# Minibinder variants against the Vibrio phosphorelay protein LuxU

Target, LuxU: MIKYRIDEALFQKSTGAEFTSNKGIHFRRLAVSGLKALHADVIEQSYSNKTLAHRLKGIVSACGLNDVASVCQKLELYDGVLNEKRTRKIISDMALNSICSLSI

Starting binder: MTPLEIALIKLKKLKEEVLEDIKKERERYIREVRRKSEGDVPRQIRRLEEFSKRVYELIVEVFDFLISAYEEAIRKS

Here is the predicted structure of the unmutated complex.
Amino acid sequence: MIKYRIDEALFQKSTGAEFTSNKGIHFRRLAVSGLKALHADVIEQSYSNKTLAHRLKGIVSACGLNDVASVCQKLELYDGVLNEKRTRKIISDMALNSICSLSI
Amino acid sequence: MTPLEIALIKLKKLKEEVLEDIKKERERYIREVRRKSEGDVPRQIRRLEEFSKRVYELIVEVFDFLISAYEEAIRKS
């Protein structure tokens, strides 16, 4: 797993809390919990890749993970361009790396 | 090689495979449009080429981000 860049200014604007503050850490734990649930849904193949990309975008946009959100937007808009297995792998890897990026 | 370096190599290879698949699918569809010869064939081919170009550019953007994130992680390791 790797850590992505985080826009901490955007994190603060979105959450009202500084990234390393106690309130910021609380928000990051909530986001990590949501990302873990999302990753389980990716593995279980419970939802379409379009839906999973949309949900991943929603969580990471609030956390200052701008590049991940941009990739999710593209995967959502161009659903079906990549085959399902390749798309699922990309979403899975981004979810895990986003967890790593936000973990305390 | 480290696990990160192996992952980067696999990711670069996946990018090449996906881009080649897009090219092959475009070529197959152009042949089918010409074979059917229904309606405005030149316009259908232009629209297909425009769509394929947009898809190609988006896939490059996706993979360039993914690859650059791994390259940075390797540099920091």
């Amino acid at each position: 797993m790797i850590k992505y860049r985080i826009d901490e200014a955007l994190f603060q604007k979105s959450t009202g809390a500084e990234f390393t503050s106690n309130k910021g850490i609380h928000f990051r734990r909530l986001a990590v919990s949501g990302l873990k649930a999302l990753h389980a849904d990716v593995i279980e193949q419970s939802y379409s890749n379009k839906t999973l990309a949309h949900r991943l975008k929603g969580i990471v946009s609030a956390c200052g993970l701008n590049d991940v959100a941009s990739v999710c937007q593209k995967l959502e808009l161009y659903d079906g361009v990549l085959n399902e297995k390749r798309t699922r792998k990309i979403i899975s890897d981004m979810a895990l790396n986003s967890i790593c990026s936000l973990s305390i | 090689m480290t696990p990160l370096e192996i992952a980067l190599i696999k990711l670069k290879k996946l990018k090449e495979e996906v881009l080649e698949d897009i090219k092959k699918e475009r070529e197959r569809y152009i042949r089918e449009v010409r074979r059917k010869s229904e309606g405005d064939v030149p316009r259908q081919i232009r629209r297909l080429e425009e769509f394929s170009k947009r898809v190609y550019e988006l896939i490059v953007e996706v993979f360039d981000f993914l690859i650059s994130a791994y390259e940075e992680a390797i540099r920091k390791s």

All structures and binding effects were computed, not measured.

## 1. V18G

The binder mutation V18G ranked far lower than the starting design. In the parent, this helix 1 valine rested against target L82 and R86; with glycine, the complex could not be modelled reliably. Removing the side chain probably cost packing, and glycine's flexibility may also have destabilized the helix.

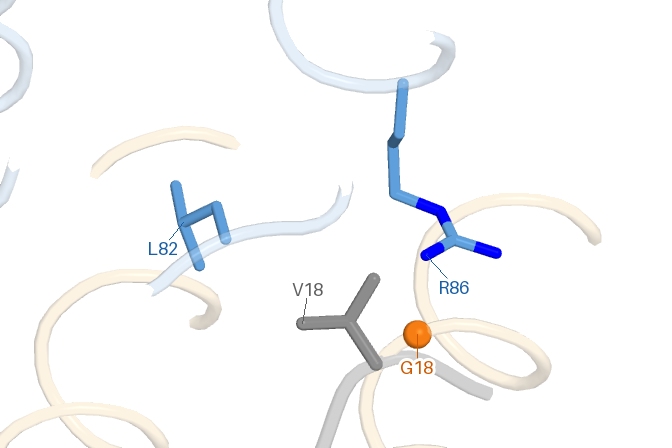
V18G beside target L82 and R86, with the old side chain in gray, the new residue in orange and target residues in blue. Each close-up shows one of several predicted models, with close polar atoms joined by dashes; the description keeps to bonds found in a majority of the models.

## 2. T2S

T2S left predicted binding essentially unchanged, and the parent was retained. Neither threonine nor serine made a lasting contact with LuxU from this binder loop, which likely explains why losing a methyl group mattered so little.

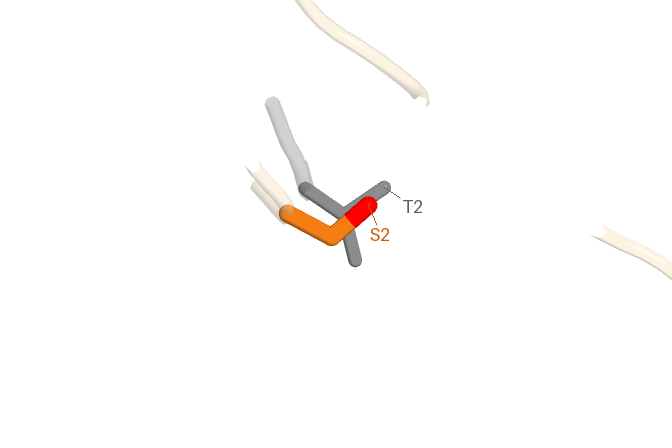
T2S, with no target residue near enough to draw.

## 3. Y70H

Y70H gave a poorer predicted binder and was dropped. Histidine kept the contact that this helix 2 tyrosine had made with target I2, but the nearby salt bridge between binder E72 and target R5 disappeared. The cost may therefore have been indirect.

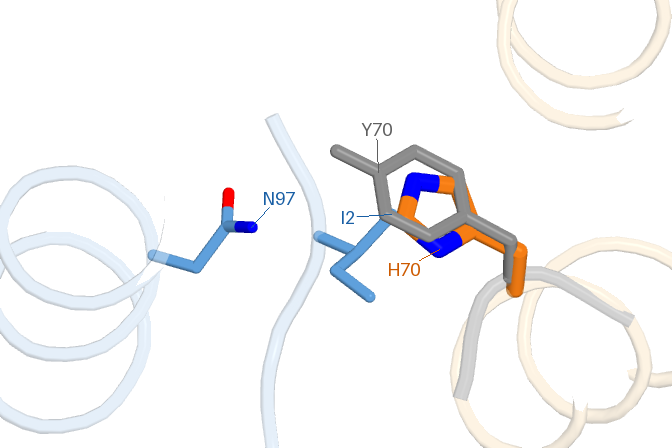
Y70H with target I2 and N97.

## 4. Y70A

Y70A improved predicted binding, and the variant became the parent. Alanine only grazed target I2, where tyrosine had sat firmly, while binder F51, far along the same helix, gained a contact with target Y78. The smaller residue may have let the helix settle differently, although the local contacts did not explain the gain.

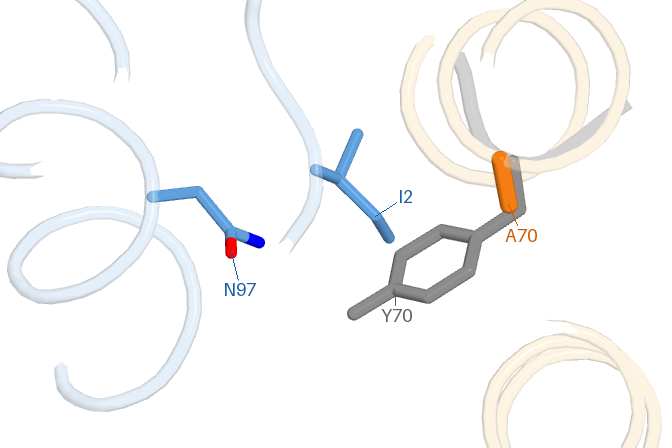
Y70A with target I2 and N97.

## 5. I59M

I59M ranked far higher than the parent and was carried forward alongside Y70A. From the middle of binder helix 2, isoleucine had touched only target L82, whereas methionine also reached target L75. Binder A70 came into fuller contact with target I2 as well. The longer, unbranched side chain probably fitted this leucine patch better than one branched close to the backbone.

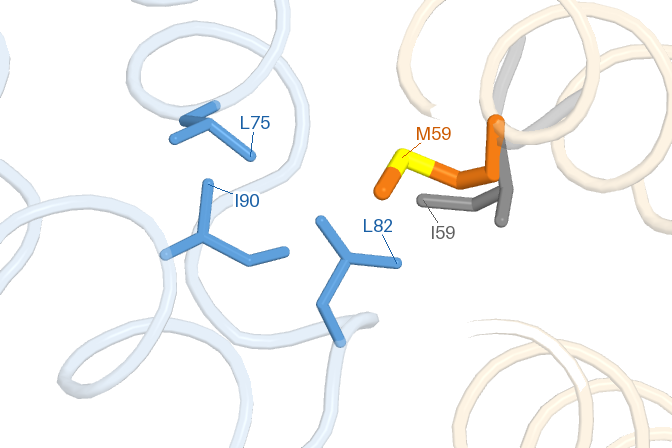
I59M among target L75, L82 and I90.

## 6. F63I

Predicted binding was greatly reduced by F63I, so the parent stood. The helix 2 phenylalanine had lain against target I90, but isoleucine found no consistent partner. Binder V62 and L66 met I90 instead, while binder F51 and V55 lost target Y78 and binder L14 lost target K89. The ring's reach apparently helped seat the wider interface, a role that hydrophobicity alone could not fill.

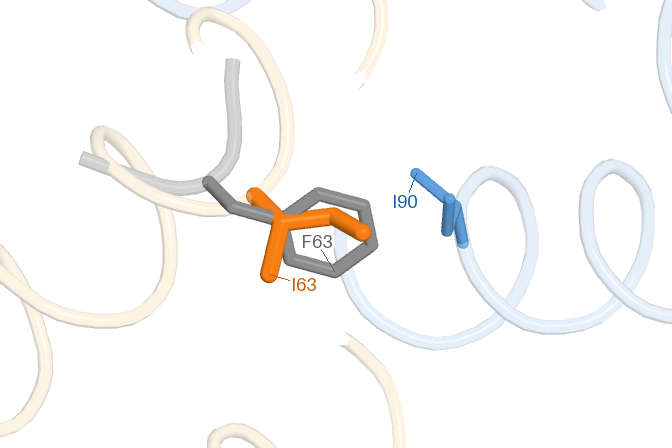
F63I next to target I90.

## 7. D21E

D21E was a much poorer predicted binder and was not kept. On binder helix 1, aspartate had contacted target N83 and R86, forming a salt bridge with the arginine. Glutamate preserved that bridge but lost N83, and binder L14 and A70 parted from target K89 and I2, respectively. Since the charge was the same, the extra methylene probably disturbed a closely spaced fit.

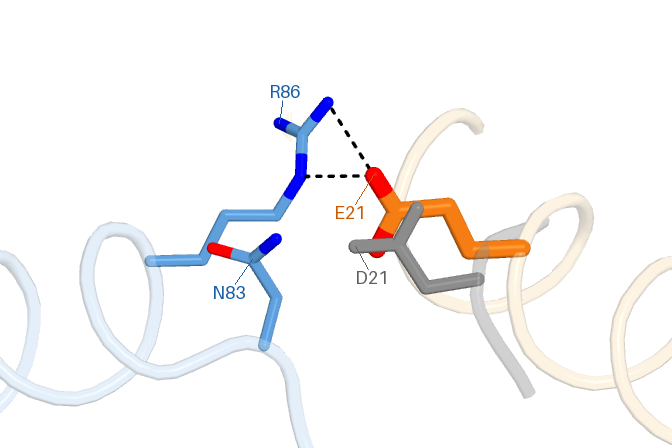
D21E with target N83 and R86.

## 8. F65M

F65M was predicted to weaken binding substantially and was discarded. The helix 2 phenylalanine had covered target Y4, D67, V68 and V71, of which methionine retained only V71. Binder L4 and A7 gained target I2, and binder V62 gained target K74, but binder L14 lost target R86, and binder F51 and V55 lost target Y78. A flexible chain seemed unable to replace the broad face of the ring, allowing the binder to shift.

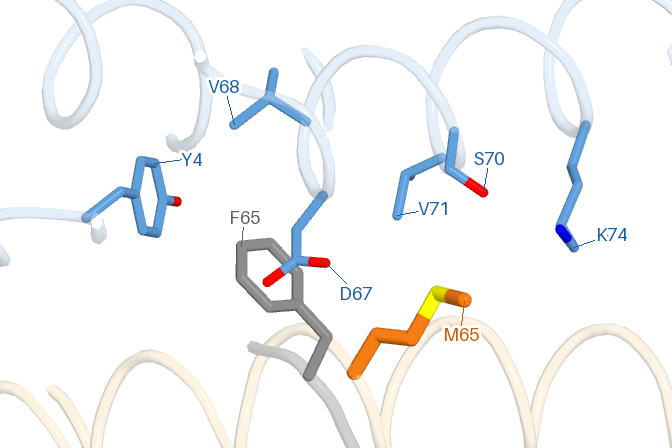
F65M with target Y4, D67, V68, S70, V71 and K74.

## 9. L58D/A70Y

The double mutation L58D/A70Y, on helix 2, ranked better and became the parent. Aspartate kept leucine's contacts with target K74 and Y78 and added a hydrogen bond to Y78; a carboxylate is a natural neighbor for a lysine and a tyrosine hydroxyl. The restored tyrosine touched target I2, as alanine had, but also lay against target D93 and hydrogen-bonded to both D93 and N97. Binder V62 gained a contact with target K74.

Neither mutation was tested alone on this parent, so neither could be given the credit. Alanine had outranked tyrosine in trial 4, so either the preference at position 70 depended on the surrounding sequence or L58D outweighed a cost there.

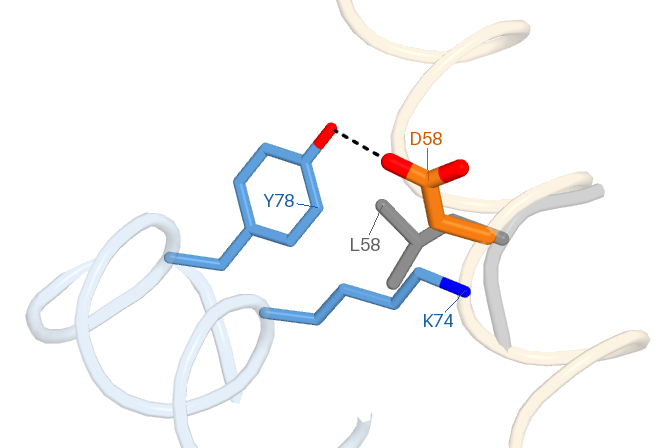
The L58D mutation with target K74 and Y78.

## 10. V18E

With V18E, predicted binding was about the same, and the parent stayed. Valine contacted only target R86 in this parent. Glutamate added a salt bridge to it, contact with target L82 and a hydrogen bond to the backbone of target N83, while binder L66 gained target I90. However, binder L14, D21 and I22 lost their packing against target K89, R86 and L82, respectively, which may have cancelled the gains.

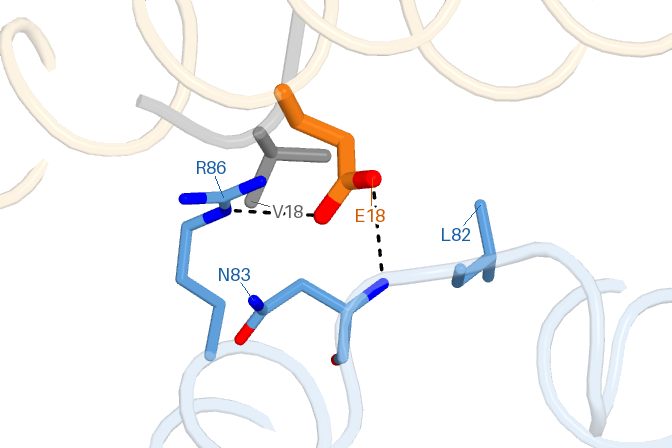
V18E beside target L82, N83 and R86.

## 11. V18D

V18D ranked level with the parent and was not adopted. Aspartate kept valine's contact with target R86 and formed a salt bridge to it, and binder L66 again reached target I90. Binder D21 and I22 no longer nestled against target R86 and L82, and the bridge from binder E72 to target R5 was lost. With binder E17 and D21 already pairing with R86 in the parent, another acid may have had little to add.

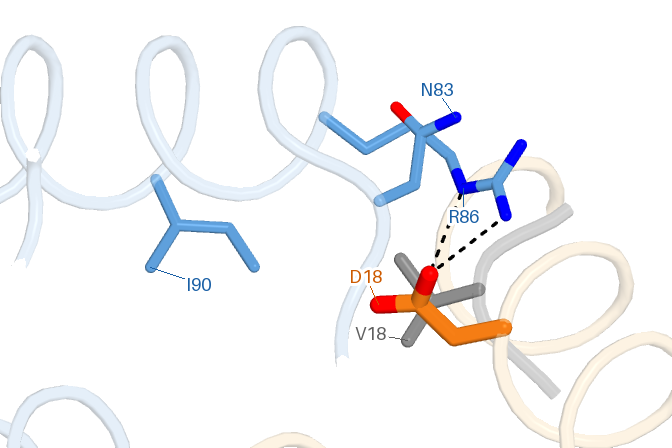
V18D beside target N83, R86 and I90.

## 12. E25L

E25L made no appreciable difference to predicted binding, and glutamate was retained. On binder helix 1, leucine settled against target V81, which glutamate had only brushed. The nonpolar pairing was chemically reasonable but perhaps too peripheral to matter.

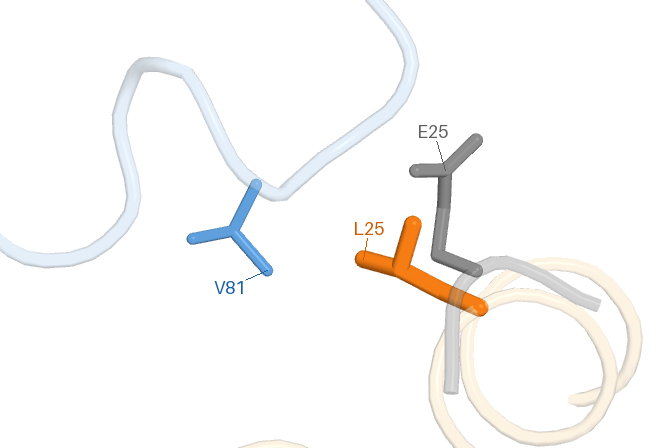
E25L next to target V81.

## 13. F65R

F65R ranked lower than the parent and was set aside. Arginine formed a salt bridge with target D67 but gave up the ring's packing across target Y4, D67, V68 and V71. The salt bridge to target K74 passed from binder E61 to D58, and binder L66 gained target V71, while binder M59 and L14 lost target L75 and K89, respectively. Together with F65M, this suggested that the site favored a broad aromatic surface over a flexible chain, even one with a complementary charge.

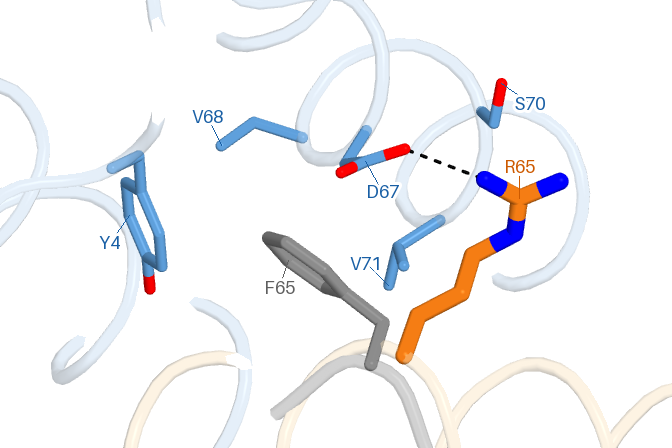
F65R with target Y4, D67, V68, S70 and V71.

## 14. I22V

Predicted binding was effectively unchanged by I22V, and the parent remained. The helix 1 isoleucine had leaned on target L82, which the shorter valine scarcely reached. That contact seemed to contribute little, possibly because binder M59 also covered L82.

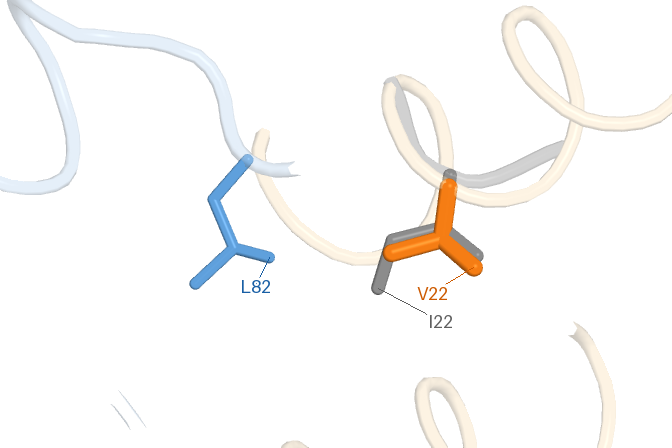
I22V next to target L82.

## 15. V18M

V18M was neither a better nor a poorer predicted binder, so valine stayed. Methionine extended the contact from target R86 to L82 and I90, and binder L66 also gained I90, but binder D21 lost its packing against R86. That same loss had accompanied glutamate and aspartate, suggesting that these replacements competed with D21 for room around the arginine.

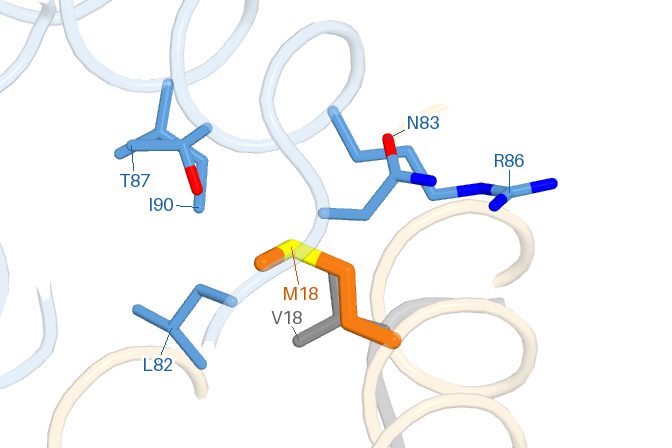
V18M among target L82, N83, R86, T87 and I90.

## 16. F51L

F51L ranked about the same as the parent and was not carried forward. The helix 2 phenylalanine had contacted target Y78 and V81, whereas leucine only skimmed Y78. Binder V62 also lost target K74. The contacts did not explain why these losses were tolerated.

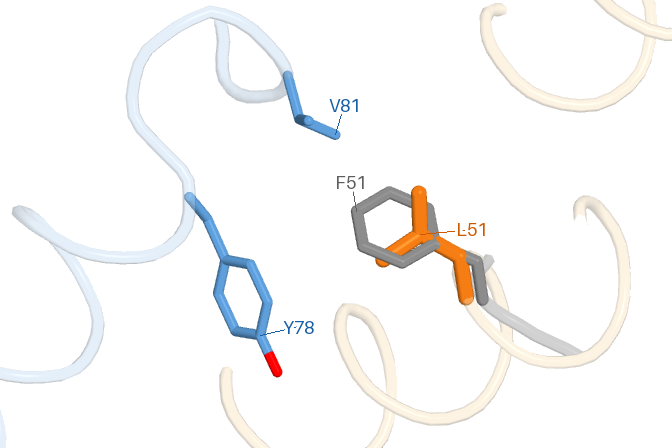
F51L with target Y78 and V81.

## The final design and what LuxU favors

The best design overall was the variant from trial 9, which ranked far higher than the start and had a confidently predicted interface. It differed from the start by L58D/I59M, position 70 having returned to tyrosine.

Final binder: MTPLEIALIKLKKLKEEVLEDIKKERERYIREVRRKSEGDVPRQIRRLEEFSKRVYEDMVEVFDFLISAYEEAIRKS

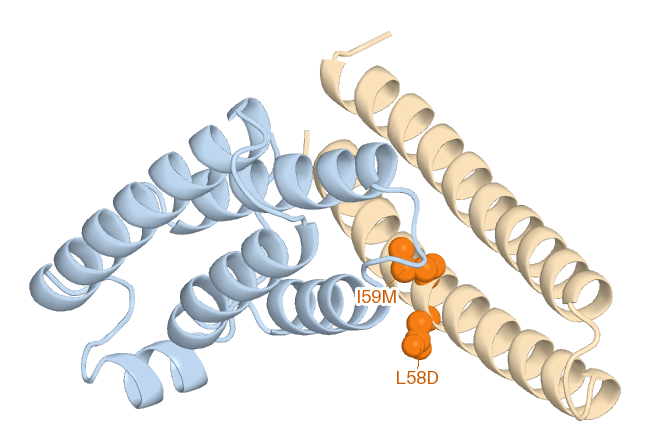
The whole final complex, with LuxU in pale blue, the binder in pale orange and the changed side chains, D58 and M59, as orange spheres.

The predictions favored a binder whose helix 2 presented nonpolar side chains of particular shapes: methionine at 59 to reach target L75 and L82, phenylalanine at 63 against target I90, and phenylalanine at 65 across target Y4, D67, V68 and V71. On helix 1, they favored the short acid D21 at target R86, which binder E17 also engaged. Binder D58 and Y70, hydrogen-bonded to target Y78 and to target D93 and N97, respectively, were favored as a pair, although alanine had ranked above tyrosine at 70 in the starting sequence.

The changes to avoid, by these predictions, were glycine at binder position 18, lengthening D21 to glutamate, histidine at 70, and giving up the ring at 63 or 65. Binder positions 2, 22, 25 and 51 tolerated the substitutions tried, and 18 accepted both acidic and nonpolar side chains. Added contacts at 18 and 25 did not improve predicted binding, which depended far more on side-chain length and shape at 21, 59, 63 and 65.